# Nanobody substitutions against a DUF1027 domain-containing protein

Target, a DUF1027 domain-containing protein from the Terrabacteria group: MIIETEVGSFEIVKNYRDAFDITKFVERYVDVAFDRYTYIVGDMASDILRLRGFSQDPKGVNGYKKIPDYINESCNHNCPFYVLKRIKKEQVKV

Starting nanobody: QVQLQESGGGLVQAGGSLRLSCAASGSNLSNHPMGWYRQAPGKEREFVAGISSKGYKIYADSVKGRFTISRDNAKNTVYLQMNSLKPEDTAVYYCAVKGDPGASLMALVGLGNLYWGQGTQVTVSS

Computed backbone of the complex, before any changes:
Amino acid sequence: MIIETEVGSFEIVKNYRDAFDITKFVERYVDVAFDRYTYIVGDMASDILRLRGFSQDPKGVNGYKKIPDYINESCNHNCPFYVLKRIKKEQVKV
Amino acid sequence: QVQLQESGGGLVQAGGSLRLSCAASGSNLSNHPMGWYRQAPGKEREFVAGISSKGYKIYADSVKGRFTISRDNAKNTVYLQMNSLKPEDTAVYYCAVKGDPGASLMALVGLGNLYWGQGTQVTVSS
């Protein structure tokens, strides 16, 4: 599934227990915090949506291969969560 | 009582374009999520695209970058612009609305609690 919003276009890679709410996602999105990340994970571990960005570089400190470990640490008792992958990130020279 | 009427289907060659319209009557649907679905012969009906009351959009992977959903609330109408059509897009296309106002956009992906139009045939020749 592909979503289009004012903060970007994303593929829904995972939507565990129907966690994804597009309105709440857009409300929580902060450009300076997330624009640089290819992956965004949302979780409901505390009944409040929390977003975290992960990079496309699998070997980075925030590499996308760390997403499973983050989920295991943050989503005790199978909390609802989702994983988004950014599509058509503009390649604009500054 | 809501009535949905699709139009704009037809025969088109591969690579061509069509624009489908879904006119609603009997109720103002501006606060409802609405979607397009399709059913090829012998296959299950599948989700194609959806639009929320706020204009957020969701697409099936198979139509990404080729189809665009939009709405005109003043006309109580939803559109599907279909570009770069492929023979695999051949199907009856259905417009639908979720019965609950303010339902989640993601709720359109499930086929439950939908009010359906009559459908319009789209045939893409190779």

In the starting model, the nanobody's CDR2 ran along the target's first strand, with Lys57 and Tyr59 making backbone hydrogen bonds to target Glu4 and Ile2. Binder Tyr56 lay against target Thr5 and the helix residues Ile22, Thr23 and Val26. CDR3 reached target Met1, Ile12, Phe20 and Ile22.

All structures and outcomes here came from computation, and no affinity was measured. Numbering is sequential along each chain and follows no antibody scheme. Substitutions were always in the binder, and each variant was compared with its parent, the best design up to that point.

## CDR2 and the target's first strand

With leucine in place of Tyr56 and phenylalanine in place of Val109, predicted binding was weaker. The variant had no reliable pose. Leucine may have covered less of the helix, or phenylalanine may have crowded target Met1, which valine had touched.

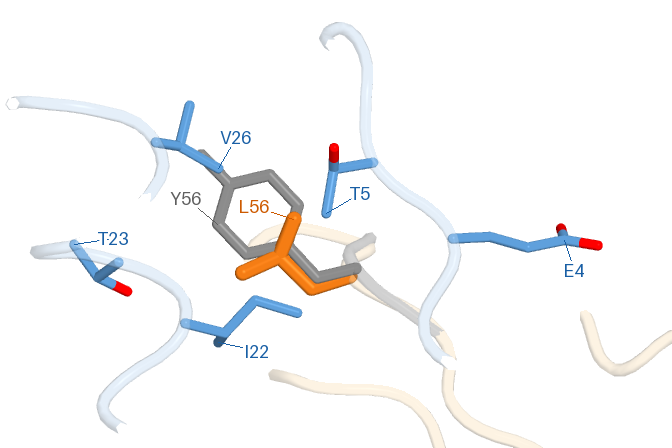
Leucine in place of Tyr56, overlaid on the parent's pose near target Thr5, Ile22 and Val26, with the old side chain gray, the new orange and target residues blue. The close-ups each come from a single predicted structure, whose polar contacts are dashed; the text goes by what most predictions agree on, which may be fewer bonds.

Arginine in place of Tyr56 and tryptophan in place of Tyr59 lowered predicted affinity. Placement became uncertain, leaving the cause open. One substitution put charge on a largely nonpolar patch, and the other added bulk beside target Glu4.

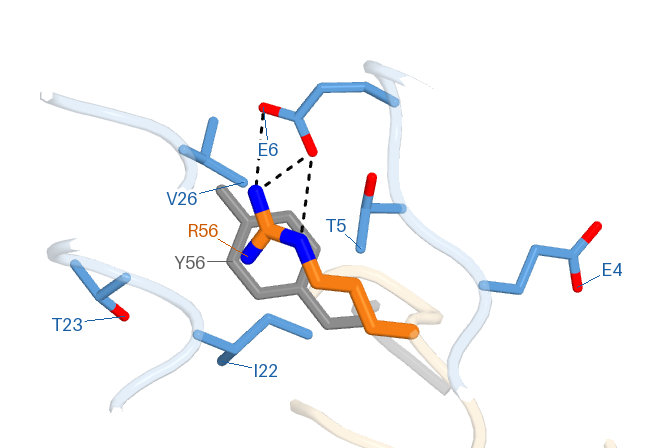
Arginine in place of Tyr56, with target Thr5, Glu6, Ile22 and Val26.

Computed binding went down with arginine in place of Lys57 and glutamate in place of Ile58. No clear pose emerged. Arginine could in principle keep the backbone bond, so the likelier cost was a carboxylate where isoleucine had met the nonpolar target Met1 and Ile3.

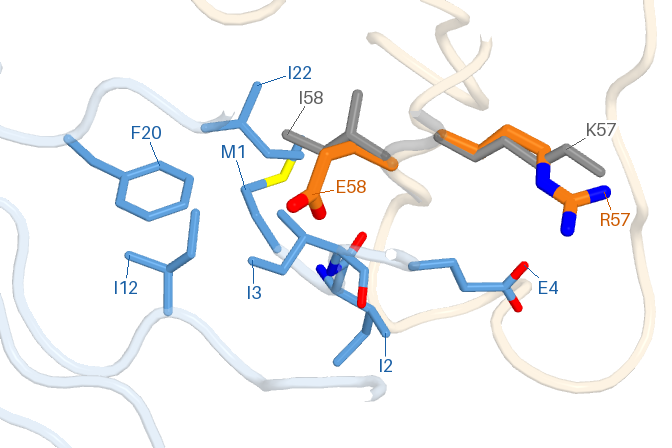
Arginine in place of Lys57 and glutamate in place of Ile58, overlaid on the parent's pose beside target Met1 through Glu4.

Threonine in place of Tyr56, alone, had a negative predicted effect. The binder could not be placed with confidence, perhaps because so short a side chain could not span target Thr5 and the helix as the ring had.

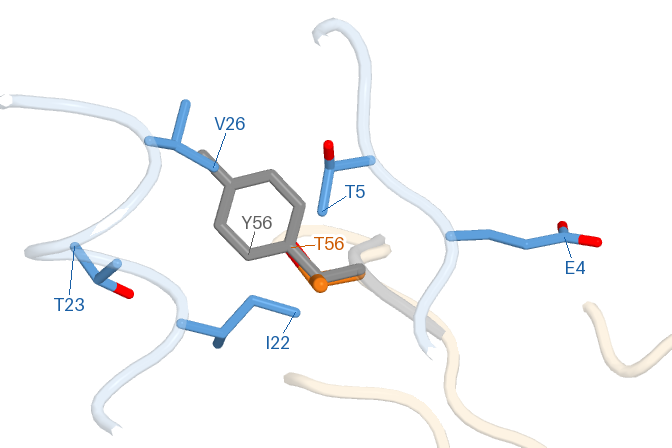
Threonine in place of Tyr56, overlaid on the parent's pose near target Thr5, Ile22 and Val26.

For lysine in place of Tyr56 with histidine in place of Lys57, predicted affinity fell. The pose was again unresolved. A flexible, charged chain was plausibly a poor substitute for a flat ring, though histidine, at the residue paired with target Glu4, may have contributed.

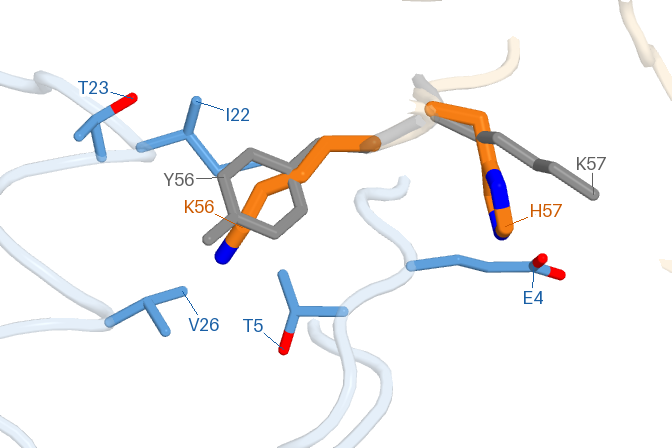
Lysine in place of Tyr56 and histidine in place of Lys57, overlaid on the parent's pose near target Glu4, Thr5 and Ile22.

## CDR3 and the strand pairing

Arginine in place of Gly112 weakened predicted binding. The glycine had no lasting target contact and the variant had no dependable pose, so contacts did not explain the result.

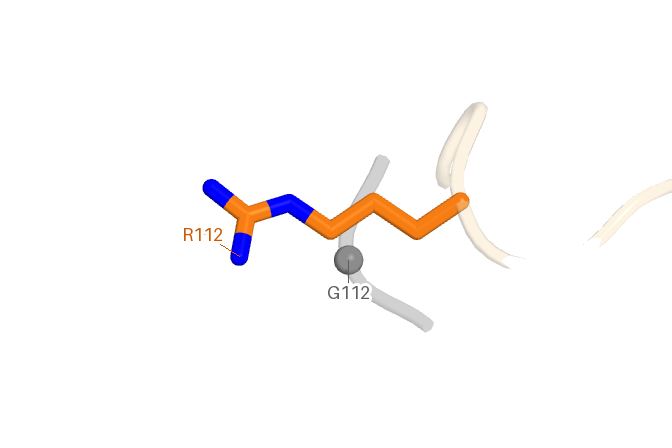
Arginine in place of Gly112, with no target residue near enough to draw.

Combining phenylalanine in place of Tyr56, alanine in place of Ile58 and isoleucine in place of Tyr59 sent computed binding down. No trustworthy pose remained. All three trimmed side chains that had touched the target, including at Met1, Ile3 and Glu4, and their effects could not be separated.

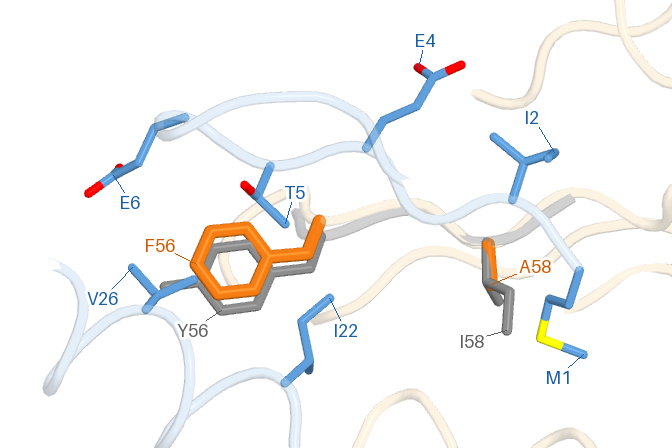
Phenylalanine in place of Tyr56 and alanine in place of Ile58, with target Met1, Thr5, Ile22 and Val26.

The predicted effect of serine in place of Leu105 was negative. Leucine had rested on target Ile22, and the variant's position was uncertain. A small polar group presumably gave up that hydrophobic cover.

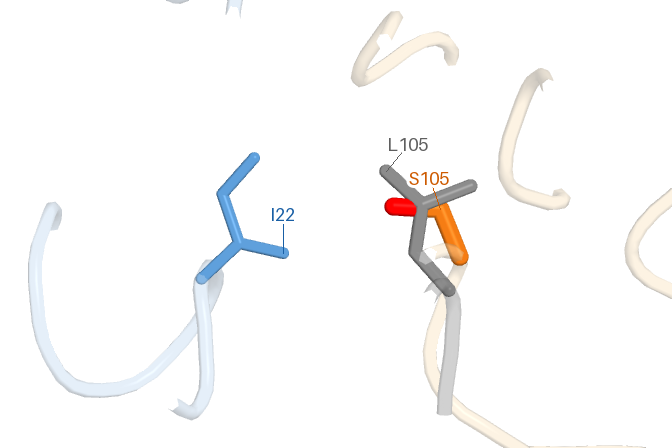
Serine in place of Leu105, overlaid on the parent's pose beside target Ile22.

Valine in place of Tyr59 also reduced predicted affinity, leaving no convincing pose. Valine could still offer a backbone bond to target Ile2, which suggested that the tyrosine side chain mattered too, perhaps through its contact with target Glu4.

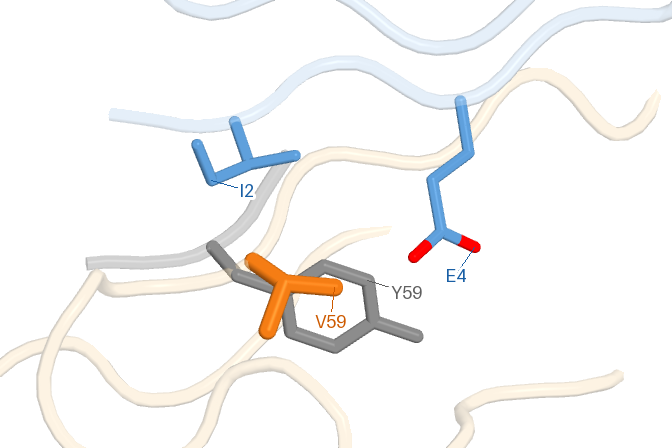
Valine in place of Tyr59, with target Ile2 and Glu4.

## CDR2 beside the helix

With arginine in place of Gly55, computed binding was essentially unchanged. Glycine had made no persistent contact, and arginine only grazed target Glu4 despite their opposite charges. The parent was kept.

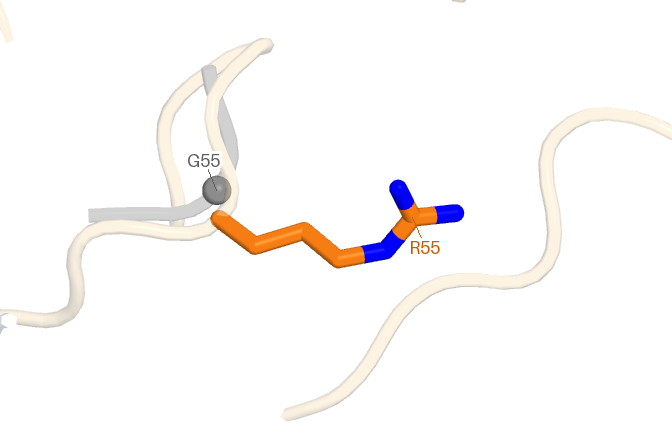
Arginine in place of Gly55, with no target residue close enough to show.

Leucine in place of Gly55 and tryptophan in place of Tyr56 made predicted binding much stronger, and this variant became the parent. Trp56 kept the contacts with target Thr5, Ile22, Thr23 and Val26 and added a hydrogen bond to target Glu6, although binder Leu105 eased away from Ile22. An indole offers both a broad face and an NH donor. Since Leu55 made no stable target contact, tryptophan was the likelier source of the gain, but it was not tested alone.

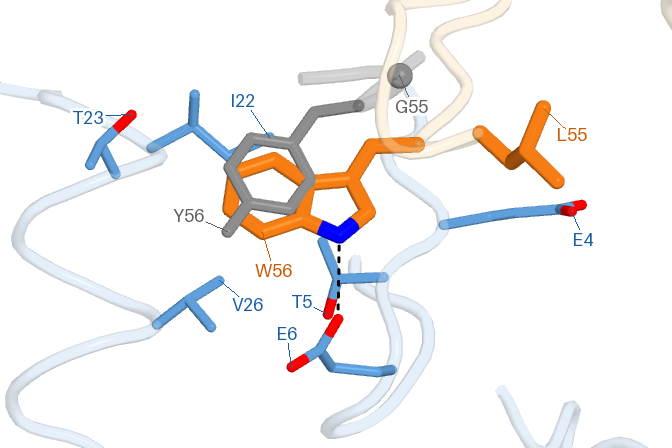
Tryptophan in place of Tyr56 and leucine in place of Gly55, with target Thr5, Glu6, Ile22, Thr23 and Val26.

Predicted affinity fell sharply with phenylalanine in place of both Ile58 and Tyr59 and leucine in place of Val109. The pose was poorly defined. Positions 58 and 109 had both touched target Met1, so enlarging them together may have crowded it.

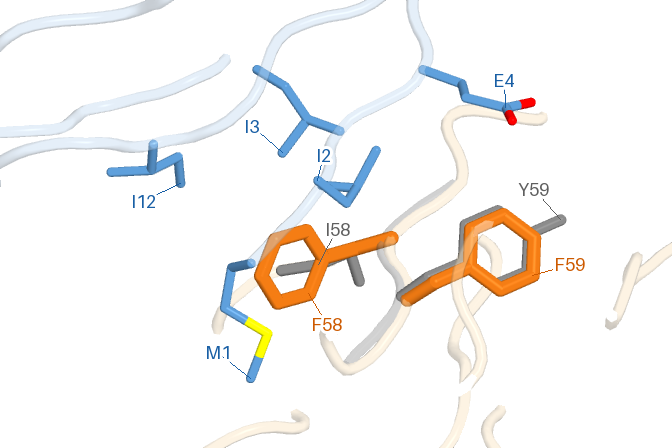
Phenylalanine in place of Ile58 and Tyr59, overlaid on the parent's pose near target Met1 through Glu4 and Ile12.

With tyrosine in place of Trp56 and leucine in place of Ile58, computed binding went down. Tyrosine lost the hydrogen bond to target Glu6 and the contact with Thr23. Leucine kept target Met1 but lost Ile3, so either substitution could have been responsible.

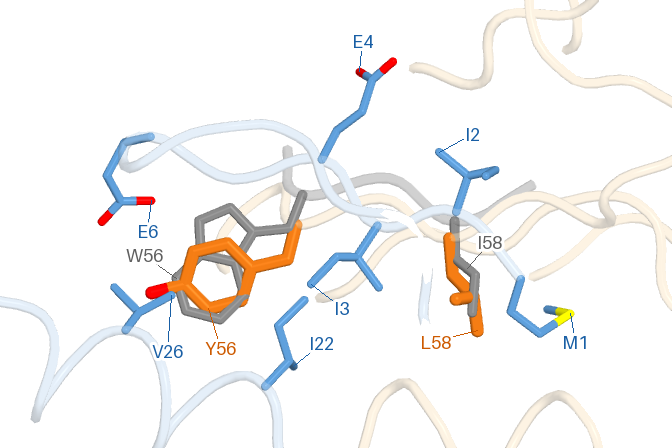
Tyrosine in place of Trp56 and leucine in place of Ile58, with target Met1, Ile3, Glu6, Ile22 and Val26.

Glutamine in place of Trp56 with phenylalanine in place of Met106 had a strongly negative predicted effect. Glutamine still hydrogen-bonded to target Glu6 and touched Ile22, but lost Thr5, Thr23 and Val26. Phenylalanine kept target Ile12 and Phe20 while missing Ile22, which methionine had reached in the parent. The Glu6 bond apparently could not compensate for so much lost packing.

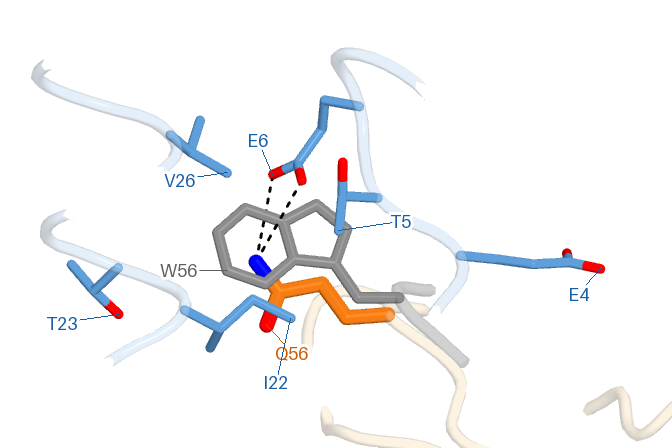
Glutamine in place of Trp56, with target Thr5, Glu6, Ile22, Thr23 and Val26.

Predicted binding was weaker with tyrosine in place of Trp56, leucine in place of Ile58 and alanine in place of Gly102. Tyrosine touched target Glu6 without a hydrogen bond, and the contacts with target Thr23 and Ile3 were lost again. Ala102 stayed clear of the target. Binder Leu105 settled back onto target Ile22, evidently without offsetting the losses.

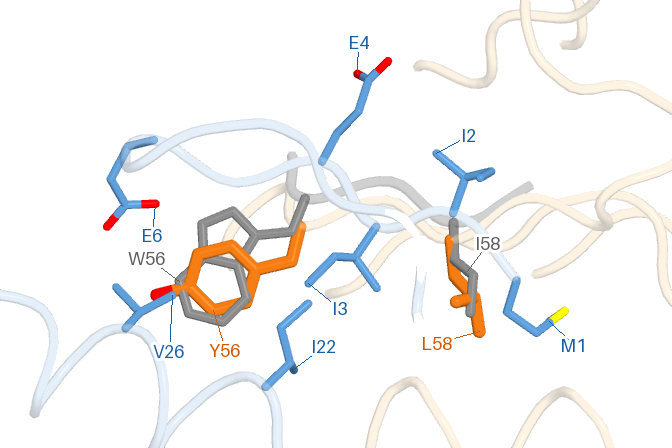
Tyrosine in place of Trp56 and leucine in place of Ile58, with target Met1, Ile3, Glu6 and Ile22.

## The patches around target Ile22 and Met1

Arginine in place of Leu105 and phenylalanine in place of Met106 drove computed binding far down. No credible pose was found. Leucine had only brushed target Ile22, while methionine had covered Ile12, Phe20 and Ile22. Charge and a rigid ring may each have suited this nonpolar patch poorly.

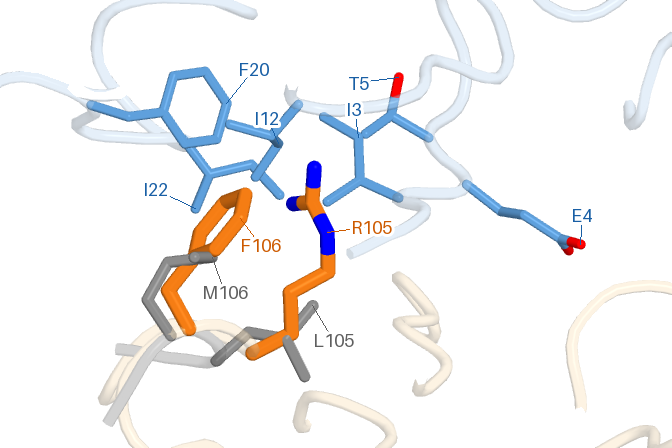
Arginine in place of Leu105 and phenylalanine in place of Met106, overlaid on the parent's pose near target Ile12, Phe20 and Ile22.

For phenylalanine in place of Ile58 with proline in place of Ser104, predicted affinity dropped steeply. The placement was unreliable. The ring may have been too bulky for target Met1 and Ile3, or proline may have bent CDR3 where serine had skimmed target Ile22.

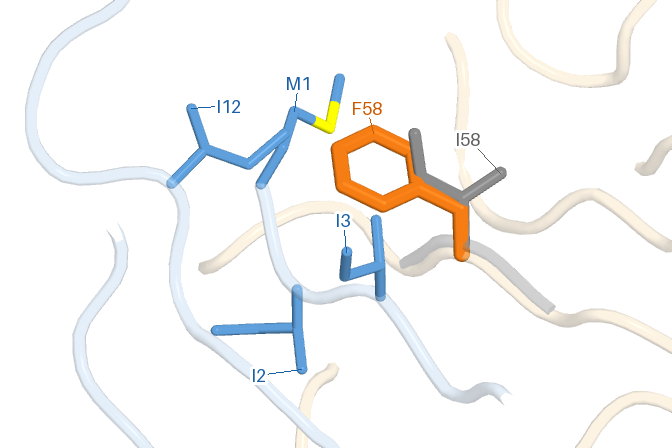
Phenylalanine in place of Ile58, overlaid on the parent's pose near target Met1, Ile3 and Ile12.

Aspartate in place of Ser104 raised predicted affinity and was carried forward. Where serine had hardly touched the target, aspartate lay against Asp21 and Ile22 and hydrogen-bonded to the backbone of Ile22 and Thr23 and to the Thr23 side chain. Binder Leu105 also regained its packing on target Ile22. The carboxylate probably capped exposed NH groups at the start of the helix, outweighing repulsion from target Asp21.

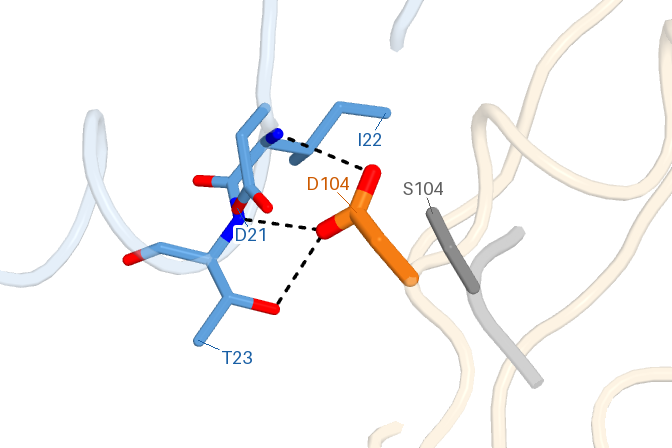
Aspartate in place of Ser104, with target Asp21, Ile22 and Thr23.

With asparagine in place of Pro33, leucine in place of Ile58 and methionine in place of Leu111, computed binding went up, and all three were kept. The contacts did not explain the gain. Positions 33 and 111 had no consistent target contact before or after, and Leu58 retained target Met1 but lost Ile3. Leucine's presence here hinted that the earlier losses with Leu58 owed more to removing Trp56.

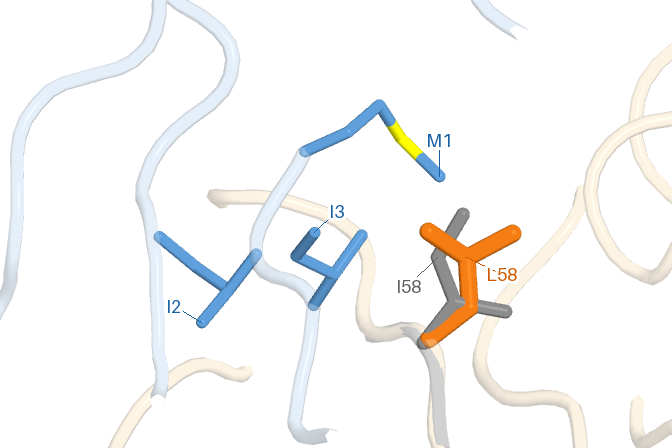
Leucine in place of Ile58, with target Met1, Ile2 and Ile3.

## The final design and the target's preferences

That variant was the best overall, with a confidently modelled interface and far stronger predicted binding than the start. It carried Asn33, Leu55, Trp56, Leu58, Asp104 and Met111.

Final nanobody: QVQLQESGGGLVQAGGSLRLSCAASGSNLSNHNMGWYRQAPGKEREFVAGISSKLWKLYADSVKGRFTISRDNAKNTVYLQMNSLKPEDTAVYYCAVKGDPGADLMALVGMGNLYWGQGTQVTVSS

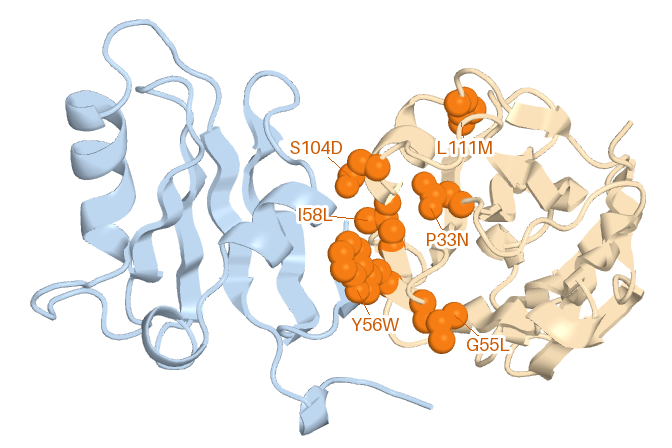
The whole final complex, with the target pale blue, the binder pale orange and side chains that differ from the start as orange spheres.

The predictions favored a binder that paired with the target's first strand and gripped the helix from both CDR2 and CDR3. Binder Lys57 and Tyr59 supplied the backbone bonds, while framework Phe47, Asp61 and Lys64 met target Met1 and Ile2. Position 56 did best with tryptophan, a broad ring that covered the helix and bonded to target Glu6. Position 58 suited isoleucine or leucine against target Met1. In CDR3, the models preferred aspartate at 104 for the start of the helix, leucine at 105 for target Ile22, and flexible, nonpolar methionine at 106 for target Ile12, Phe20 and Ile22.

The clearest things to avoid, each tested alone, were threonine at 56, valine at 59, serine at 105 and arginine at 112. The predictions also disfavored charge at 56, 58 or 105 and phenylalanine at 58 or 106, although those appeared only alongside other substitutions.